# Side-chain preferences of a minibinder against an Aspergillaceae NUDIX hydrolase domain-like protein

The starting design was a 64-residue helical minibinder that lay with its second and third helices against strands and loops of a NUDIX hydrolase domain-like protein from Aspergillaceae. All structures and effects described here were computed, and none was confirmed by experiment.

Target sequence: MDTYGNSLDAKGRPIVRTGVNAFVFRPDGTFLMGIRKGSHGAGTWGLPGGHLEFGESLEECVHRELKEETDLEVSNVQFFTVTNDFFTNEKKHYTTNFFTAKVMDSEKEAQIMEPNKCDEWAWFTWEEVMDYYREGEDKENKFKEGPLFLPTASLILQREELHPLGFHLMKSVPKTKFVKE

Starting binder: SATEEIIEDLPRRLRESGLFTDEQIEQVRQFSRNFFGDSDDLEWFRQFARAKLKALVREARRLQ

In silico complex, binder last:
């Protein structure tokens, strides 16, 4: 491992990791976000997700991470897009695979199953996220403490014409701009 | 059937808006079929389809 906790390749170079994030929808079109804790992006609002593990599919990773972090079960997991994210301060590099999913029990609250990784779960619209990102909005919002998690900001920056409820209608090839903190 | 009515309602409303091509509307129909759960989730999908309609129309107007 290097001094930033990265695994190294055979030439001593830090490896690129694969991650997933999921838009977990309720019937009203809101999706889950949480305040990250104890890892890269601590103190930022991000989608639930985590690292792809050896031998699992991306969809299996989504199901596993949601259950582990929130105790929620999801269905209808569908690929949305991917971003290429370099965390300059943490010297970590991910490709982040985004998915959409349906929450199976919309009356069940997301639980903080891993309090060392998350401080709070809340439900957002994409409009709320976009308003917060633009900083030009002079209005009260739910994002009390900090910036968006880098992959979420990457999604907005590189895929501004995409909407998580309408991504399948957009046929443009997304840019793969390398976004740094 | 009730399931077919839900799957077809969003495409119909998108067509009525005048903001979407036939190809885009067909893609919405296919997405709804793939994303829609069993019949026990009808109210879930009715609510979700309404939220999706609002979001899609707002986005289409923003892009014009």
């Amino acid at each position: 491992m290097d001094t930033y906790g990265n695994s190294l390749d055979a030439k001593g170079r830090p490896i690129v990791r694969t991650g997933v994030n999921a838009f977990v929808f309720r019937p009203d079109g809101t999706f889950l976000m949480g305040i990250r804790k104890g890892s890269h992006g601590a103190g930022t609002w991000g989608l639930p997700g985590g690292h792809l593990e050896f031998g699992e599919s991306l969809e299996e990773c989504v199901h596993r991470e949601l259950k582990e972090e929130t105790d929620l079960e999801v269905s209808n997991v569908q690929f949305f897009t991917v971003t290429n994210d370099f965390f300059t301060n943490e010297k970590k590099h991910y490709t982040t695979n985004f998915f959409t999913a349906k929450v199976m029990d919309s009356e069940k609250e997301a639980q903080i199953m891993e309090p060392n990784k998350c401080d709070e779960w809340a439900w957002f619209t994409w409009e709320e996220v976009m308003d917060y990102y633009r900083e030009g909005e002079d209005k009260e919002n739910k994002f009390k403490e900090g910036p968006l998690f880098l992959p979420t900001a990457s999604l907005i920056l590189q895929r501004e014409e995409l909407h998580p409820l309408g991504f399948h209608l957009m046929k443009s090839v997304p840019k793969t701009k390398f976004v740094k903190e | 059937s009730a399931t077919e009515e839900i799957i077809e309602d969003l495409p119909r409303r998108l067509r009525e808006s005048g903001l979407f091509t036939d190809e885009q509307i067909e893609q919405v129909r296919q997405f709804s079929r793939n994303f829609f759960g069993d019949s026990d989730d009808l109210e879930w999908f009715r609510q979700f389809a309404r939220a999706k309609l609002k979001a899609l129309v707002r986005e289409a107007r923003r892009l014009q």

Binder Trp44 and Phe48 rested on target Phe25 and Pro27, while binder Phe35 lay against target Asn76, Ala101 and Lys102. Several other binder side chains met the target loop running from Leu165 to Leu169. Each round mutated the best binder so far, termed the parent, and was compared with it.

## 1. Phe36Glu + Ala51Glu

Phe36 grazed target Asn76, and Ala51 sat against target Asp28. The pair was predicted to be severely damaging, and no reliable pose emerged. A glutamate beside Asp28 would bring like charges together, although the loss of the Phe36 ring may also have mattered.

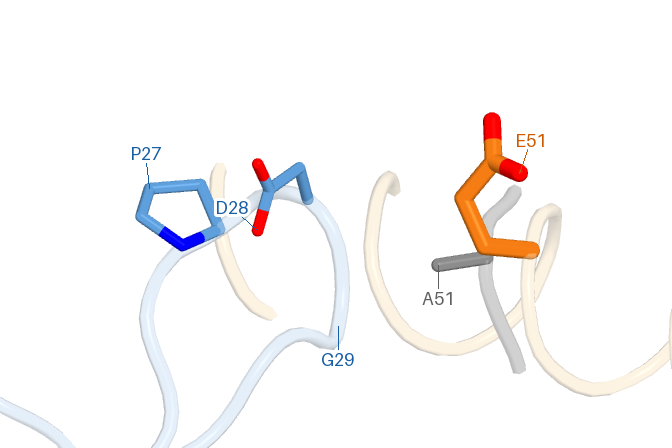
Ala51Glu on the parent's pose near target Pro27, Asp28 and Gly29, with the old side chain gray, the new one orange and target residues blue. In every panel, a dashed line is a polar contact in that particular model; only those that persist from model to model count as bonds in the text.

## 2. Val28Met + Phe35Asn

Val28 touched target Leu169. Phe35 contacted target Asn76, Ala101 and Lys102, and formed a backbone hydrogen bond with Asn76. The modelled interface deteriorated sharply, leaving the binder's position uncertain. A small polar asparagine probably could not cover the surface that the ring had occupied.

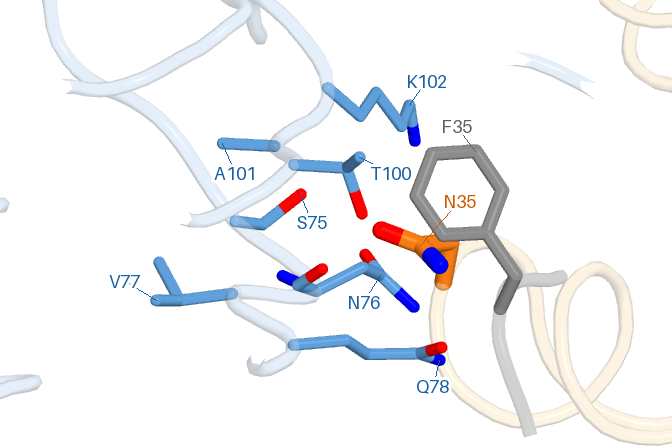
Phe35Asn on the parent's pose, with target Asn76, Ala101 and Lys102.

## 3. Gln27Glu + Phe35Tyr

Gln27, which brushed target His168 and Leu169, was mutated along with Phe35 in its site beside target Ala101. The calculation strongly disfavored the variant and gave no dependable placement. Tyrosine preserved the ring, so either its hydroxyl fitted poorly or the new charge at position 27 was unwelcome.

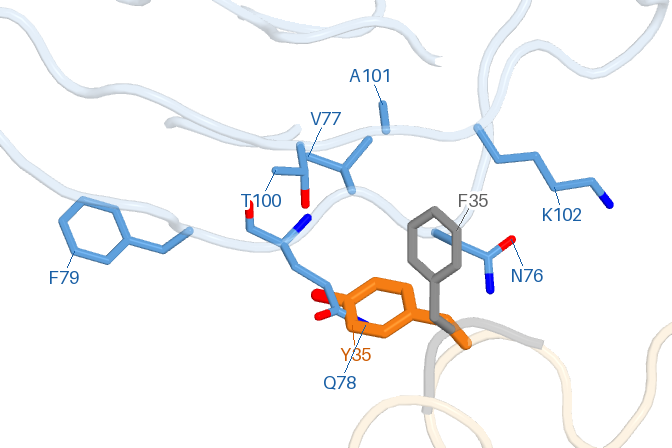
Phe35Tyr on the parent's pose, with target Asn76, Thr100 and Ala101.

## 4. Gln27Gly + Phe31Lys + Phe36Tyr

Phe31 lay against target Gln78, Phe167 and His168, whereas Gln27 and Phe36 made only glancing contacts. The predicted effect was strongly negative, and docking became unreliable. Lysine may have put a charge where an aromatic face was needed, and glycine may have loosened the second helix.

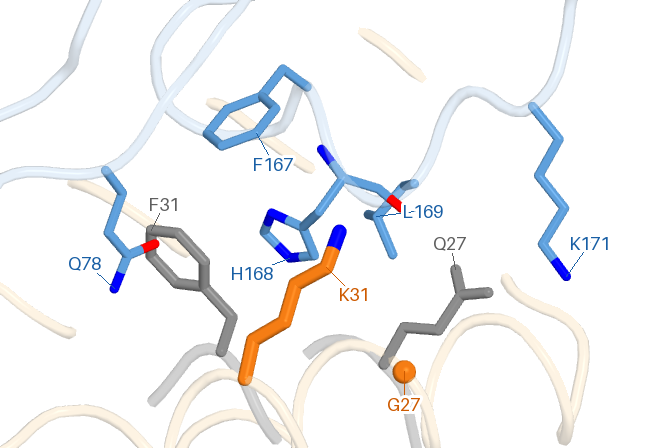
Phe31Lys and Gln27Gly on the parent's pose, with target Gln78, Phe167 and His168.

## 5. Phe20Ile + Phe31His + Phe35Leu

Three phenylalanines were replaced: Phe20 on target Leu169, Phe31 by target Phe167, and Phe35 by target Ala101. The modelled interface deteriorated badly, with no convincing pose. Each replacement was smaller, suggesting a cumulative loss of nonpolar packing.

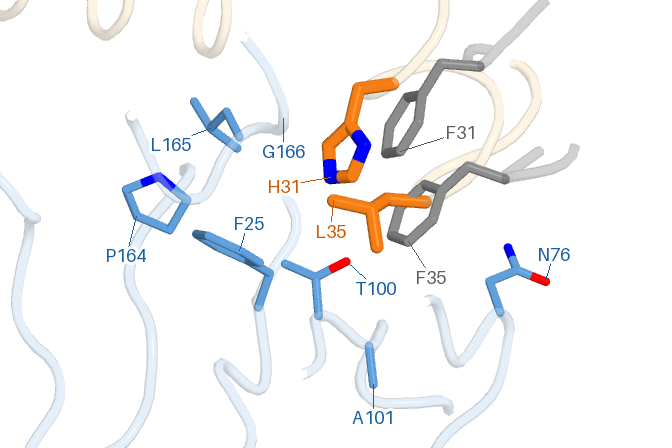
Phe35Leu and Phe31His, with target Asn76, Thr100, Ala101 and Leu165.

## 6. Glu23Gln + Gln47Ile

Glu23 had no lasting contact with the target, and Gln47 leaned on target Pro27. These mutations were predicted to be highly damaging, and the binder could not be placed with confidence. Branched isoleucine might suit this helical position poorly, but the contacts offered no clear explanation.

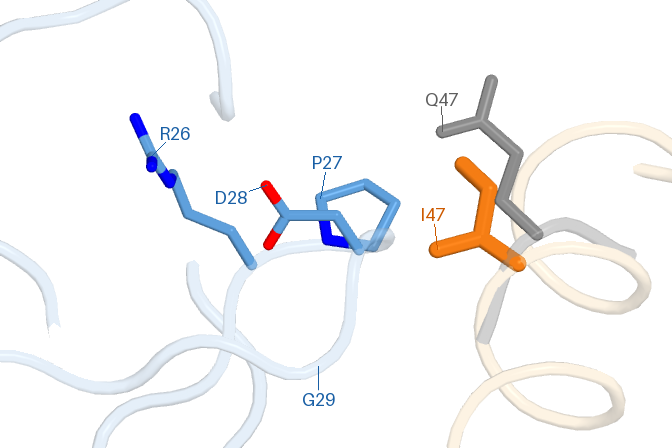
Gln47Ile on the parent's pose, with target Arg26, Pro27 and Asp28.

## 7. Gln27Ser + Lys52Met

Gln27 skimmed target His168 and Leu169, while Lys52 lay along target Leu165 and hydrogen-bonded to its backbone. The modelled interface improved, and this variant became the parent.

Ser27 settled against target His168, and Met52 kept the Leu165 contact without the hydrogen bond. Binder Phe31 left target Gln78 and gained Thr100 and Leu165, binder Leu56 reached target His163, and binder Val28 lost target Leu169. Methionine plausibly suited the leucine better than a charged lysine did, and serine may have allowed a closer approach, but their contributions were not separated.

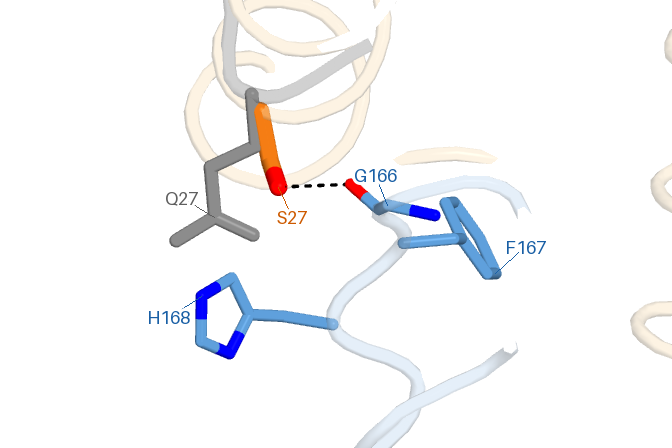
Gln27Ser beside target Gly166, Phe167 and His168, with the old binder laid onto the new pose.

## 8. Asp41Gln + Phe48Val + Glu59Gln

Asp41 lightly touched target Lys102. Phe48 covered target Phe25, Pro27, Gly29 and Leu165, with a backbone hydrogen bond to Pro27. Glu59 formed a salt bridge with target Arg134 and contacted Leu169. The combination was heavily disfavored by the calculation, which found no trustworthy pose. Valine was probably too short to fill the Phe48 site, though two charges were also removed.

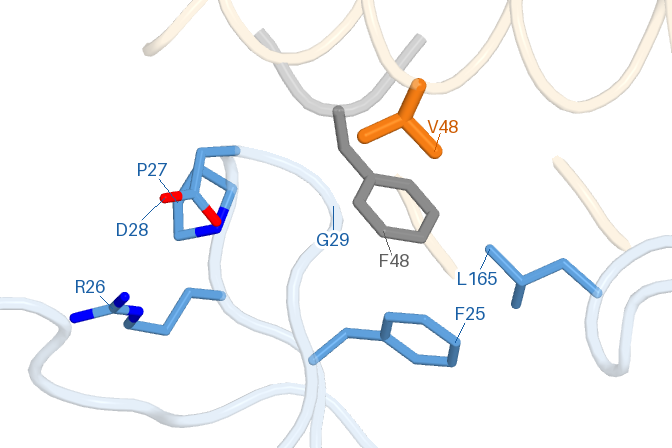
Phe48Val, with target Phe25, Pro27, Gly29 and Leu165.

## 9. Phe31Val + Phe48His

Phe31 now rested on target Thr100 and Leu165, the latter shared with binder Phe48. Their joint replacement had a large negative predicted effect, and the binding mode was unresolved. Valine offered less bulk and histidine a smaller, more polar ring, so both probably matched this hydrophobic patch poorly.

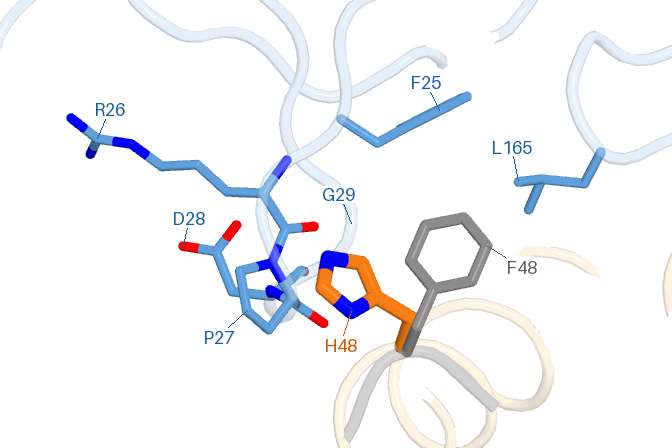
Phe48His on the parent's pose, with target Phe25, Pro27 and Leu165.

## 10. Asn34Val + Asp41Glu + Glu59Arg

Asn34 and Asp41 just reached target Gln78 and Lys102, respectively, and Glu59 paired with target Arg134. The modelled interface deteriorated greatly, with no credible placement. Arginine at position 59 could have been repelled by Arg134, although this mutation was not tested alone.

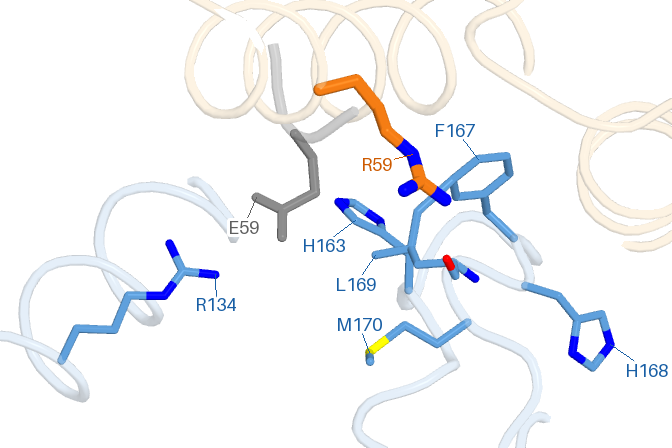
Glu59Arg on the parent's pose, with target Arg134, His163 and Leu169.

## 11. Gln47Glu + Leu53Ala + Glu59Val

Gln47 contacted target Pro27, Leu53 had no steady target partner, and Glu59 touched target Leu169 while pairing with Arg134. The set was predicted to be highly advantageous and was carried forward as the parent.

Glu47 stayed on Pro27, and Ala53 remained out of contact. Val59 gave up the salt bridge and nestled against target Glu127 and Leu169. Binder Arg62 left target Arg134 and formed a salt bridge with Asp131, binder Met52 gained target Gly29, and binder Asp41 lay closer along target Lys102. Some contacts were lost, including a hydrogen bond from binder Gln24 to the target Leu169 backbone. A compact, uncharged valine may have fitted better between a leucine and an acidic residue, but the gain belonged to the three mutations together.

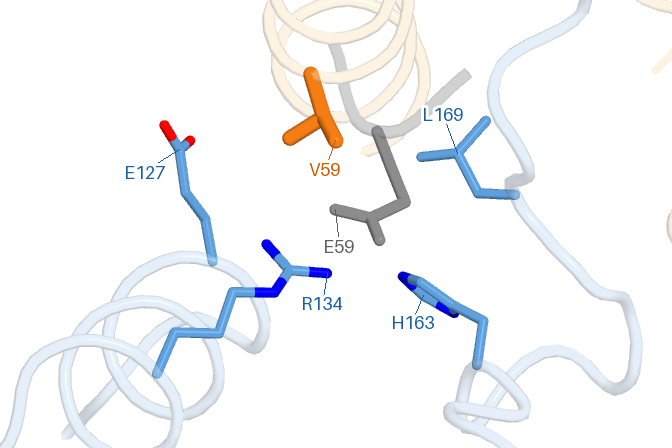
Glu59Val, with target Glu127, Arg134, His163 and Leu169.

## 12. Thr3Arg + Val57Ile

Neither Thr3, in the first helix, nor Val57, in the third, consistently touched the target. The pair was predicted to be tolerated, with essentially no change, and the parent was retained. Both new side chains also stayed clear of the target, which probably explained the neutral result.

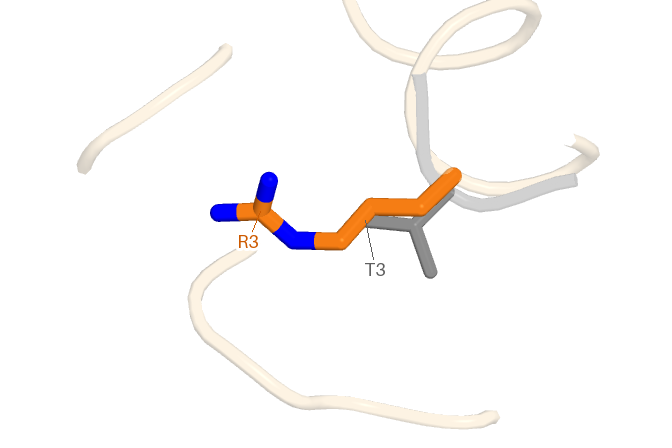
Thr3Arg, with no target residue near enough to be drawn.

## 13. Gln24Glu + Glu47Tyr + Ala60Lys

Gln24 lay on target Phe167 and hydrogen-bonded to the His168 backbone. Glu47 touched target Pro27, and Ala60 grazed target Leu169. The calculation strongly disfavored this variant.

Glu24 contacted Leu169 instead, Tyr47 spread over target Pro27 and Asp28, and Lys60 found no stable partner. Glutamate lacks the amide hydrogen-bond donor of glutamine, which may have cost the link to His168.

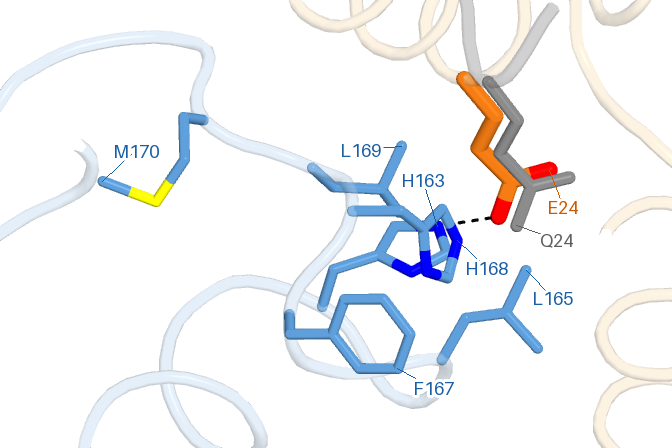
Gln24Glu, with target Phe167, His168 and Leu169.

## 14. Arg13Glu + Phe45Leu

Arg13, in the first helix, made no persistent target contact, whereas Phe45 pressed against target Lys102. The predicted effect was markedly negative.

Glu13 remained away from the target, Leu45 scarcely reached Lys102, and the pose shifted, with binder Gln24 and Ser27 losing target Phe167. The ring may have supported the lysine better than leucine could, though the charge reversal might also have contributed.

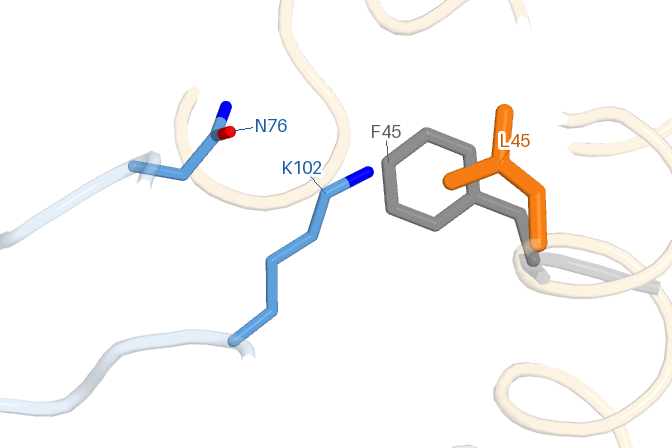
Phe45Leu, with target Asn76 and Lys102.

## 15. Arg13Glu + Phe20Met

Arg13, lying outside the interface, was mutated together with Phe20, a loop residue resting on target Leu169. The modelled interface deteriorated substantially.

Met20 kept the Leu169 contact, but binder Ser27, Phe31 and Phe35 lost their packing on target Phe167, Thr100 and Asn76, respectively. Flexible methionine may have braced the binder less firmly. Since Arg13Glu appeared in both this round and the previous one, it could also have disturbed the binder's own fold.

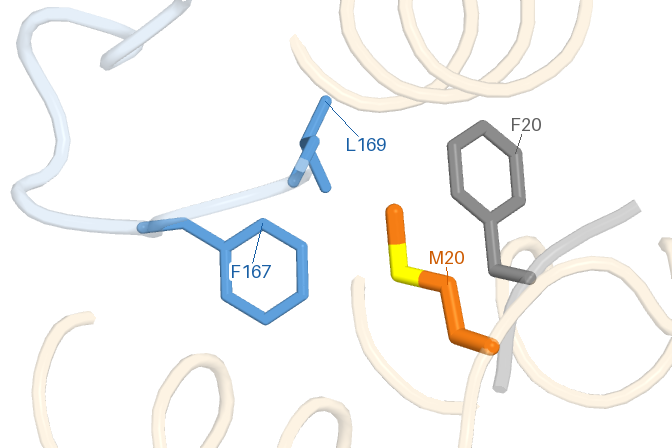
Phe20Met, with target Phe167 and Leu169.

## What the target favored

The best design came from round 11 and carried Gln27Ser + Gln47Glu + Lys52Met + Leu53Ala + Glu59Val. Its interface was confidently modelled and predicted to be far better than the starting one.

Final binder: SATEEIIEDLPRRLRESGLFTDEQIESVRQFSRNFFGDSDDLEWFREFARAMAKALVRVARRLQ

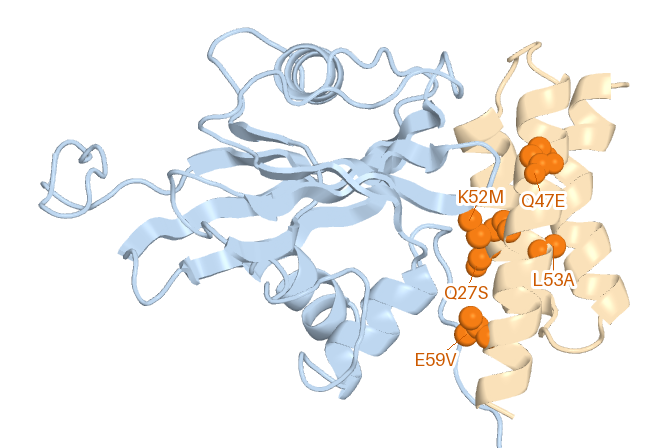
The final complex, with the target pale blue, the binder pale orange and the mutated side chains as orange spheres.

The predictions favored an aromatic core: binder Phe31 on target Thr100 and Leu165, Phe35 across target Asn76 and Thr100 to Lys102, and Phe48 on target Phe25 and Pro27. Binder Trp44, never varied, shared that last surface, while Phe45 met target Lys102 and Phe20 met target Leu169.

Around this core, the favored binder placed nonpolar Met52 by target Leu165, compact Val59 by target Leu169, and small Ser27 and the amide of Gln24 by target Phe167 and His168. Complementary charges completed the rim, with binder Asp41 facing target Lys102, and binder Arg58 and Arg62 facing the acidic patch of target Glu127 and Asp131.

Because mutations were always combined, individual preferences remained inferences. The calculations nonetheless argued against shrinking the interface phenylalanines or making them more polar, against an acid at position 51 or an arginine at position 59, and against reversing the charge of binder Arg13.